The surface that this antibody Fv covered on the SMI1/KNR4 family protein from Gemmata was made of short helices and their connecting loops. It presented several aspartates, a small nonpolar patch of leucine, isoleucine, proline and alanine, and a pair of arginines.

Target: MRDIFGNPFRPVVLNPAWRTSDALALARGIYDEGAFDRLPILADALQDAGCDSDDILNHCRGPGPHVRGCWVVDLVLGK

Starting Fv: VH: EVQLVESGGGLVKPGGSLKLSCAASGFDFEDYRMSWVRQTPEKRLELVAHIYKYRGEAYYPDTVKGRFTISRDNAKNTLYLQMSSLKSEDTAMYYCTRELILYRVMDYWGQGTTLTVSS VL: DIVMTQSHKFMSTSVGDRVSITCKASQDVYKLLAWYQQRPGQSPKLLIYSASTRYTGVPDRFTGSGSGTDFTFTISSVQAEDLAVYYCQQAYKESYTFGGGTKLEIK

In silico complex, binder last:
């Protein structure tokens, strides 16, 4: 089941500058290990990289459940 | 050796203002999120604010939002807390803290500086 | 905000005993839970993060366990220097919240 709790009425674009080594390592680890409970930490890493997208940050910090196919993790990994 | 040294505490009347400072050394200050945590006279620990690395973006709990401003000067390795509209409930020991990267916990705490808000 | 409850404000023990301190979250915090020690007159010190990971330099007698809403901090063989207040903290929401503390008294 894909995680579709993003904002379907506002397409979200990832600024390449937000794809730091920390954000990539986090997203890869979450994806590979199924550790979607760490999405709030990915939000912190994105915000530290300059991310100002409320859609991205609120999704990561919002209520679960989050599963494989999370649109933010896919976006960071370029899937 | 990581060091965090708070200063600027004191006695203030209700409605007053005060600015706390925290001098940081022994680590690359700009690479860390920083926080202020206070300890009330009843020994409760409460987050006051935390500041992200980028553009000084910050989080405030509702109890202080609109009254307190956290800021940082990376050139001076200094964290600040500007407090205004002070209430008796703000009486506490204020700790400067460094967040452990990617875990949202505070791995270094300063010695604290005391704020007393009293008539 | 997530309310963190430590049901025992005080616990009394003896050197060499095993003691456990509990912490309950008002909602699921997964494993995003930390434990701090505050000795008399000192600032808090991080002991455990991610529910069970010891911070660098923390002795093996300190352990943490649990996930979700129920967490336990255990000292396997209490030492005299373990006289302190112990706090849990959830790290799941940006609004980090702490338990009320459990003061460990050594007889």
């Amino acid at each position: 089941m894909r995680d579709i709790f993003g904002n379907p009425f506002r397409p979200v674009v990832l600024n390449p500058a937000w794809r730091t080594s920390d954000a990539l390592a986090l997203a890869r680890g979450i994806y590979d290990e199924g550790a979607f409970d760490r999405l709030p930490i990915l939000a912190d890493a994105l915000q530290d990289a300059g991310c100002d997208s409320d859609d991205i940050l609120n999704h990561c910090r919002g209520p679960g459940p989050h599963v494989r196919g999370c649109w933010v993790v896919d976006l960071v990994l370029g899937k | 050796e990581v060091q965090l040294v708070e200063s600027g505490g004191g006695l203030v009347k209700p409605g007053g203002s005060l600015k706390l400072s925290c001098a940081a050394s022994g680590f690359d200050f700009e690479d860390y999120r920083m926080s202020w945590v206070r300890q009330t006279p009843e020994k409760r620990l409460e987050l006051v604010a935390h500041i992200y690395k980028y553009r000084g973006e910050a989080y405030y709990p509702d109890t202080v939002k609109g009254r307190f401003t956290i800021s940082r000067d990376n050139a001076k390795n200094t964290l600040y807390l500007q407090m205004s509209s002070l209430k008796s409930e703000d009486t506490a020991m204020y700790y400067c803290t460094r967040e452990l990267i990617l875990y949202r916990v505070m791995d270094y705490w300063g010695q604290g500086t005391t704020l007393t808000v009293s008539s | 905000d997530i309310v963190m409850t430590q049901s025992h404000k005080f616990m009394s023990t003896s050197v060499g005993d095993r003691v456990s301190i509990t912490c309950k979250a008002s909602q699921d915090v997964y494993k995003l839970l930390a434990w701090y020690q505050q000795r008399p007159g000192q600032s808090p010190k991080l002991l455990i993060y991610s529910a069970s990971t010891r911070y660098t330099g923390v002795p093996d007698r300190f352990t943490g366990s649990g996930s979700g809403t129920d967490f336990t901090f255990t000292i396997s063989s209490v030492q005299a220097e373990d006289l302190a207040v112990y706090y849990c903290q959830q790290a799941y929401k940006e609004s980090y919240t702490f338990g009320g503390g459990t003061k460990l008294e050594i007889k």

All structures and effects described here came from a predictive model, not from measurement, and real binding may differ. Binder residues are marked HC (heavy chain) or LC (light chain) and numbered sequentially along each chain; unmarked residues are the target's. Each mutant was built on, and compared with, the best design so far, called the incumbent.

The first mutant, HC E57D + LC E94G, altered one glutamate that hydrogen-bonded to Gln47 and another that formed a salt bridge with Arg61. It was predicted to bind as well as the starting design, which remained the incumbent. The shorter aspartate kept the hydrogen bond, while glycine gave up the salt bridge, suggesting that this ion pair was dispensable here.

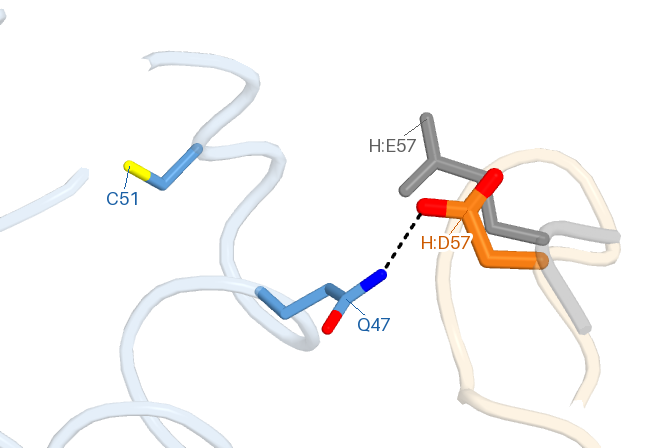
HC E57D beside Gln47 and Cys51, with the old side chain gray, the new one orange and target residues blue. Dashes in these pictures mark polar contacts in a single prediction; some don't hold up in repeat predictions, and the text doesn't count them.

HC Y54T + HC R104H + LC Y30W + LC E94I replaced, respectively, contacts with Asp48 and Gly50; Pro40, Ile41 and Asp44; Asp37; and Arg61. The prediction: a far worse binder. No reliable pose emerged. Histidine, short and mostly neutral, probably could not replace arginine's salt bridge to Asp44, though any of the substitutions could have contributed.

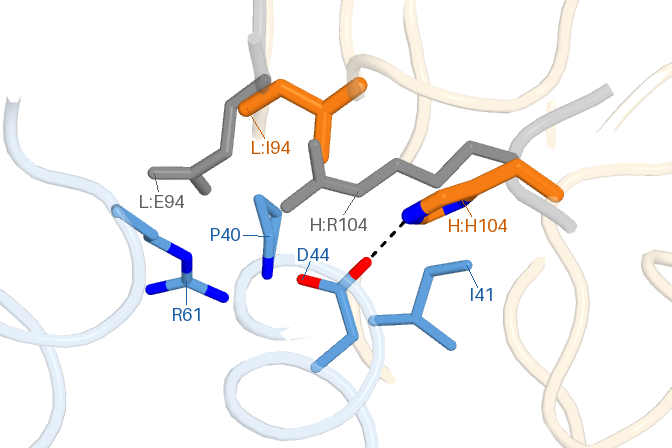
HC R104H and LC E94I with Pro40, Ile41, Asp44 and Arg61.

LC K31S shortened a lysine that had no lasting target contact. Predicted binding stayed put. The serine only grazed Asp37, as suited a position on the rim.

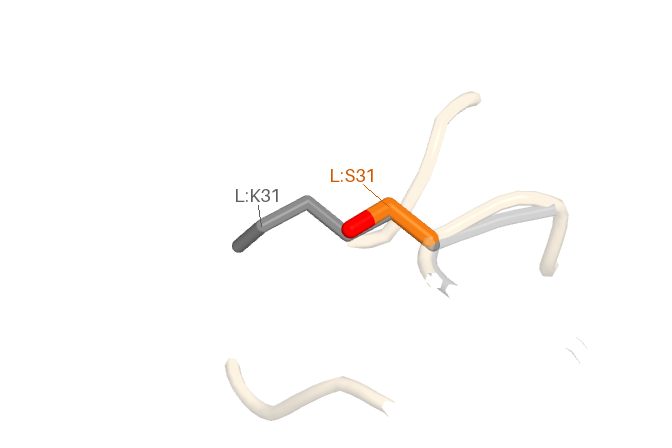
The site of LC K31S.

HC Y52L removed a ring that lay against Asp44 and Gln47 and hydrogen-bonded to Arg61. Computed affinity held, and the incumbent stayed. Leucine kept only the Gln47 contact, so neither ring nor hydroxyl seemed essential.

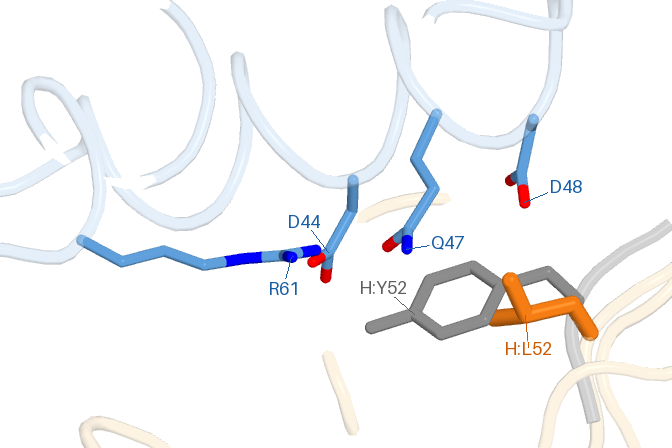
HC Y52L among Asp44, Gln47, Asp48 and Arg61.

HC Y52N + HC R55Q + LC Y92L + LC E94D changed that same tyrosine, an arginine brushing Asp52, a tyrosine resting on Pro40 and the glutamate paired with Arg61. This mutant was modelled as a far worse binder than the incumbent. It could not be placed with confidence, leaving the cause unresolved.

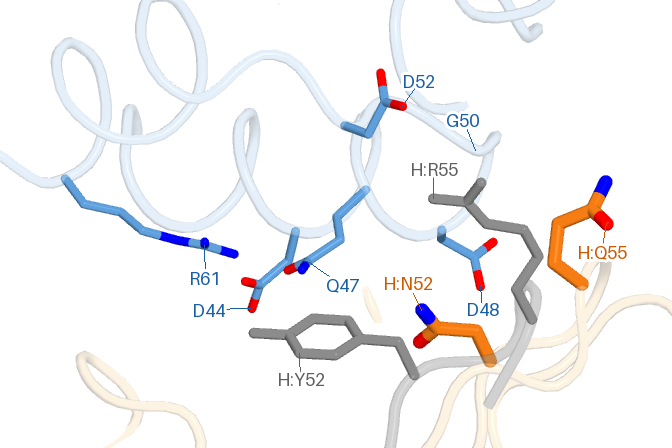
HC Y52N + HC R55Q with Asp44, Gln47, Asp48, Asp52 and Arg61.

HC R33Y + HC Y54R replaced an arginine salt-bridged to Asp44 and Asp48 and a tyrosine lying on Asp48 and Gly50. The result: a better predicted binder, and the new incumbent. HC Tyr33 rested against Asp48, while HC Arg54 touched Thr20, paired with Asp22 and Asp48 and made a backbone hydrogen bond with Asp48. HC Lys53 also gained a salt bridge to Asp22. Moving positive charge toward this aspartate plausibly helped, although neither substitution was tested alone.

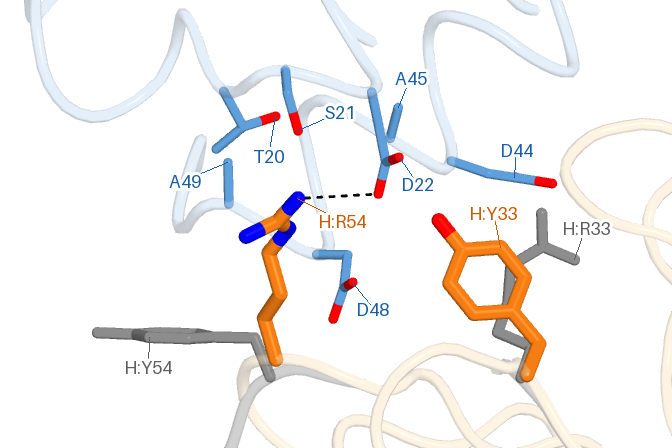
HC R33Y + HC Y54R with Thr20, Asp22, Asp44 and Asp48.

In HC L102I + HC Y103F + HC R104H + LC L32K, the old HC residues covered Asp22, Leu26, Arg38, Pro40, Ile41 and Asp44, and the LC leucine skimmed Asp37, Arg38 and Ile41. Predicted binding went down steeply. Without a dependable pose the reason was uncertain, but the loss of HC Arg104 was again a suspect.

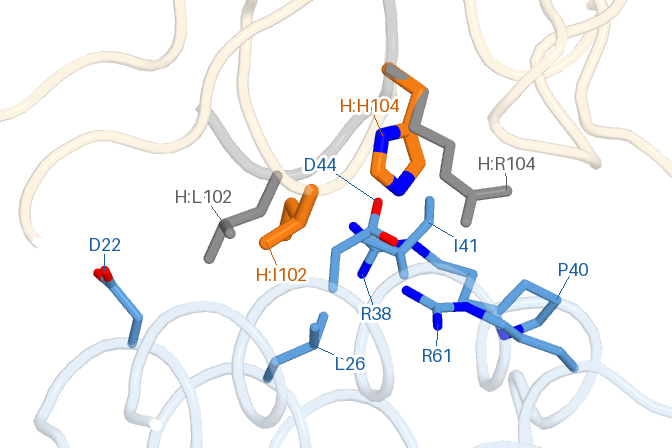
HC L102I + HC R104H with Leu26, Arg38, Pro40, Ile41 and Asp44.

HC K53R exchanged the lysine that paired with Asp22 and shared a backbone hydrogen bond with Asp48. As a result, modelled affinity decreased. Arginine kept both interactions and added a salt bridge to Asp48, but HC Arg54 lost Thr20 and its pairing with Asp22. The adjacent arginines may have competed for the same carboxylates in this setting.

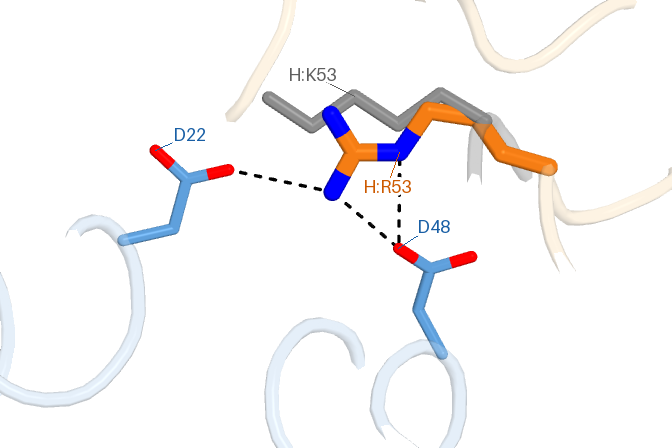
HC K53R beside Asp22 and Asp48.

HC Y52L + HC K53R + HC E57T + HC L102F combined two earlier substitutions with changes to a glutamate grazing Gln47 and a leucine lying on Asp22 and Leu26. The mutant was predicted to bind better than the incumbent and replaced it. HC Leu52 lay against Asp44 and Asp48, HC Arg53 kept the lysine's contacts, HC Thr57 settled on Gln47, and HC Phe102 retained the leucine's partners. A broader nonpolar face on Leu26 or a closer fit at Gln47 might explain the gain, but no single substitution could be credited.

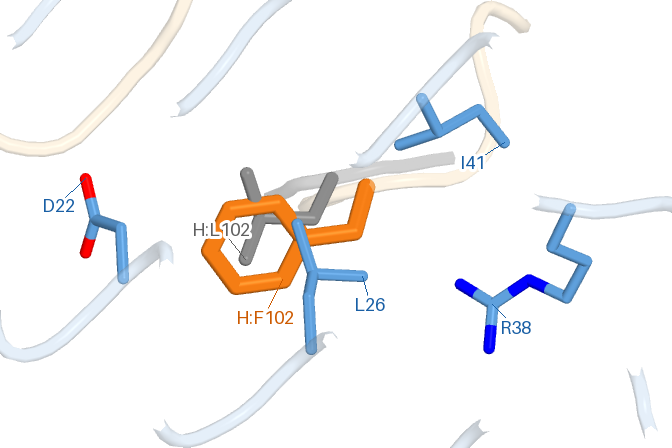
HC L102F among Asp22, Leu26, Arg38 and Ile41.

LC K31S was tried on this new background, where the lysine lightly touched Asp37. The computed outcome: no change in binding, and the incumbent stood. Serine made the same marginal contact, so the charge apparently added little.

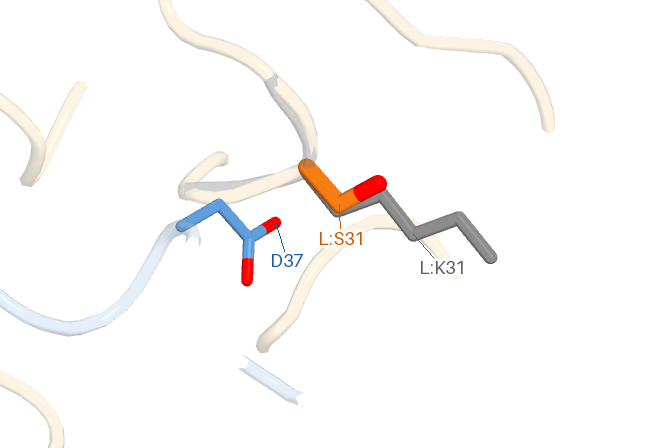
LC K31S beside Asp37.

HC Y33F + HC L52V + HC Y103R + LC Y30R altered two residues near Asp44 and Asp48, a tyrosine against Arg38, and a tyrosine that touched Asp37 and hydrogen-bonded to the Gly64 backbone. Expected binding dropped sharply. LC Arg30 gained a salt bridge to Asp37 but lacked the bond to Gly64, HC Arg103 brought like charge close to Arg38, and HC Arg54 lost its pairing with Asp22. Repulsion and lost bonds probably outweighed the new attractions.

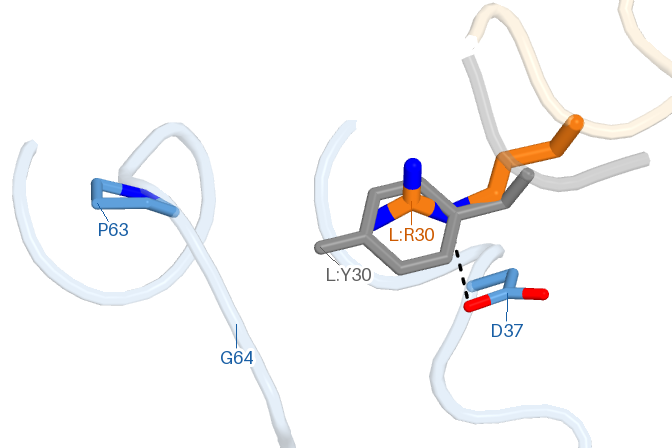
LC Y30R with Asp37, Pro63 and Gly64.

LC K93G + LC E94M removed a lysine that brushed Arg61 and a glutamate that paired with Arg61 but sat near Asp44. Predicted affinity held, and neither substitution was kept. Glycine made no lasting contact, while methionine lay along Arg61. Relief of repulsion from Asp44 may have offset the lost salt bridge.

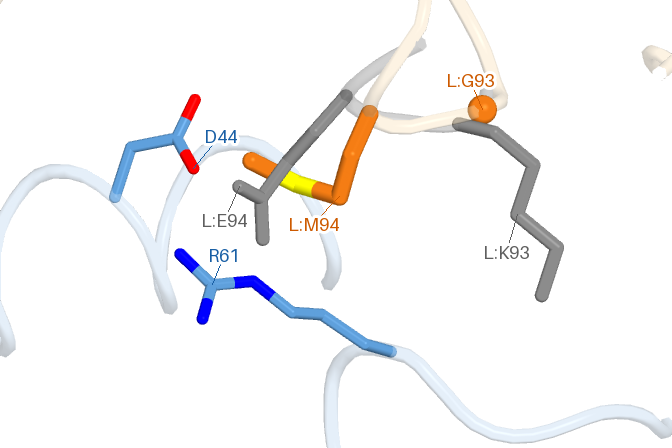
LC K93G + LC E94M with Asp44 and Arg61.

HC L100S changed a CDR-H3 leucine with no persistent target contact. Modelled binding went up, and the mutant became the incumbent. Serine made no such contact either, but HC Ile101 took over from HC Phe102 against Asp22. The effect was presumably indirect, perhaps a change in how the loop sat.

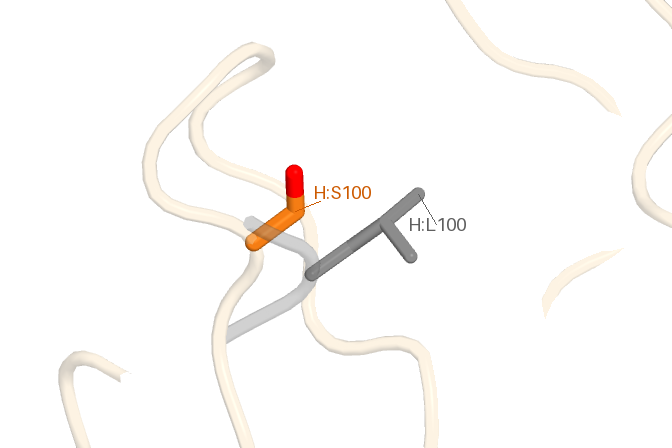
The site of HC L100S.

HC R53I + HC R54K + HC F102R + HC R104T replaced both arginines paired with Asp22, the ring on Ala25 and Leu26, and the arginine paired with Asp44. This was predicted to be a much poorer binder than the incumbent. No trustworthy pose was found, but stripping cations from aspartates while putting one on a nonpolar patch was a likely mismatch.

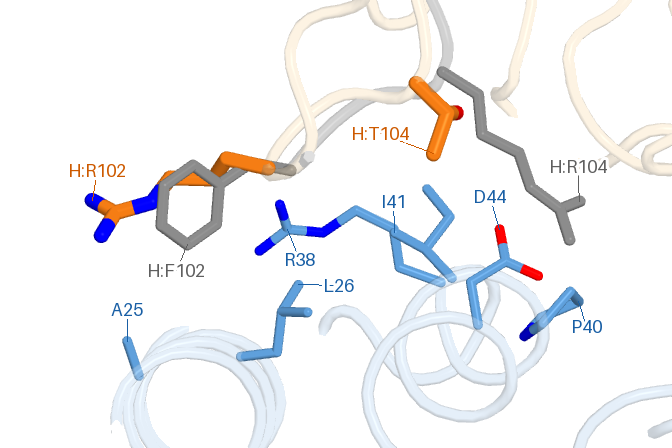
HC F102R + HC R104T with Ala25, Leu26, Pro40, Ile41 and Asp44.

HC D28T + LC E94M changed an aspartate without a stable contact and a glutamate that now only skimmed Arg61. The prediction: a far weaker binder. Threonine stayed off the target and methionine grazed Asp44 and Arg61. Elsewhere HC Arg54 lost a hydrogen bond to Ser21 and HC Phe102 left Ala25, but these shifts hardly explained so large a loss.

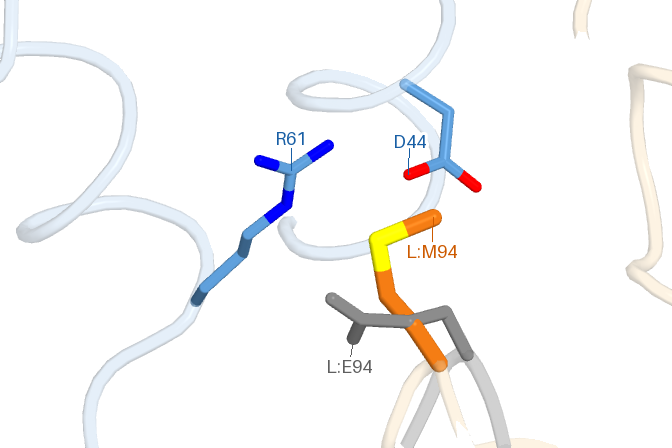
LC E94M beside Asp44 and Arg61.

HC L52Y + HC R54K replaced the leucine on Asp44 and Asp48 and the arginine engaging Thr20, Ser21, Asp22 and Asp48. Predicted binding went down. Tyrosine hydrogen-bonded to Asp44, Gln47 and Arg61, yet lysine retained only Asp48. Since tyrosine and leucine had earlier been interchangeable, the likelier cause was loss of the guanidinium group, which can engage several partners at once.

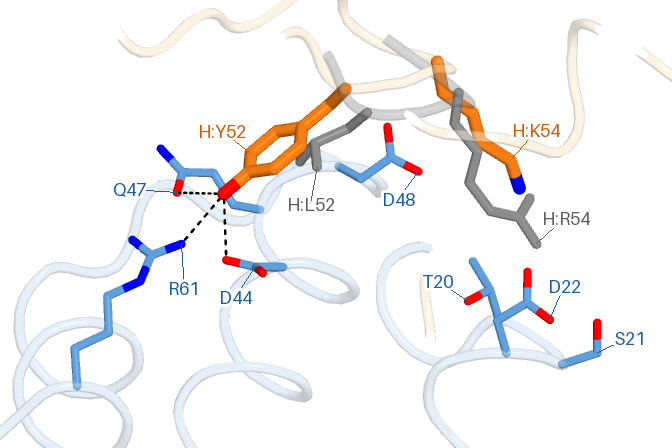
HC L52Y + HC R54K with Ser21, Asp22, Asp44, Gln47, Asp48 and Arg61.

LC K31S + LC E94M altered a lysine that now shared a backbone hydrogen bond with Asp37 and the glutamate skimming Arg61. Computed affinity decreased greatly. Both new residues made only glancing contacts, and HC Leu52, HC Arg54 and HC Thr57 lost their hold on Asp44, Ser21 and Gln47, respectively. Both substitutions had been tolerated before, so their cost seemed to depend on context.

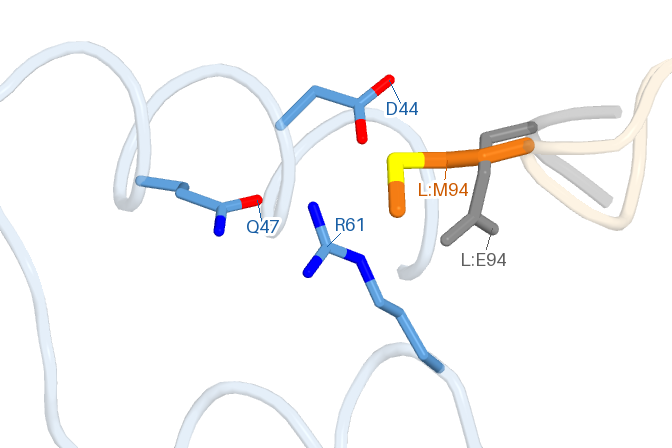
LC E94M with Asp44, Gln47 and Arg61.

The best design overall was therefore HC R33Y + Y52L + K53R + Y54R + E57T + L100S + L102F, with the LC unchanged. It was predicted to bind far better than the starting Fv, through an interface modelled with moderate confidence.

Final Fv: VH: EVQLVESGGGLVKPGGSLKLSCAASGFDFEDYYMSWVRQTPEKRLELVAHILRRRGTAYYPDTVKGRFTISRDNAKNTLYLQMSSLKSEDTAMYYCTRESIFYRVMDYWGQGTTLTVSS VL: DIVMTQSHKFMSTSVGDRVSITCKASQDVYKLLAWYQQRPGQSPKLLIYSASTRYTGVPDRFTGSGSGTDFTFTISSVQAEDLAVYYCQQAYKESYTFGGGTKLEIK

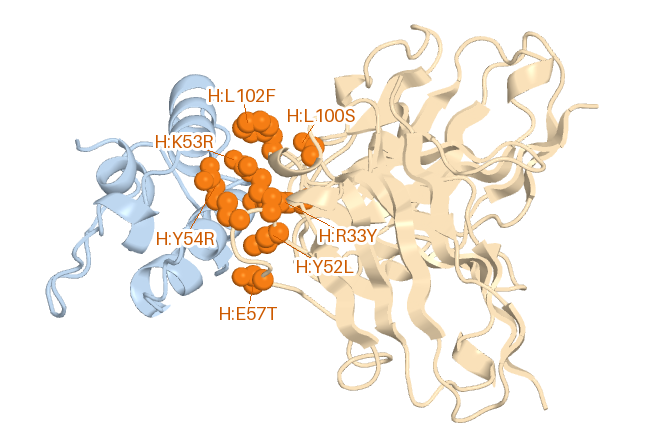
The final complex, with the target pale blue, the binder pale orange and side chains that differ from the start as orange spheres.

The predictions favored a cationic CDR-H2 facing Asp22 and Asp48. Arginine appeared most useful at HC 54, with a basic neighbor at HC 53 and HC Arg55 bonding to the backbone of Asp48 and Ala49, while HC 52 accepted leucine or tyrosine. In CDR-H3 they favored serine over leucine at HC 100, a nonpolar side chain at HC 102 over Ala25 and Leu26, tyrosine at HC 103 against Arg38, and arginine at HC 104 reaching across Pro40 and Ile41 to Asp44. LC Tyr30 and LC Tyr92 completed the interface at Asp37 and Pro40.

They disfavored mutants that removed HC Arg104, shortened HC Arg54 to lysine or put positive charge at HC 102 or HC 103, though all of these carried other substitutions too. On the final background they also favored keeping LC Glu94. An added salt bridge or hydrogen bond did not ensure better predicted binding, particularly when HC Arg54 lost its partners in exchange.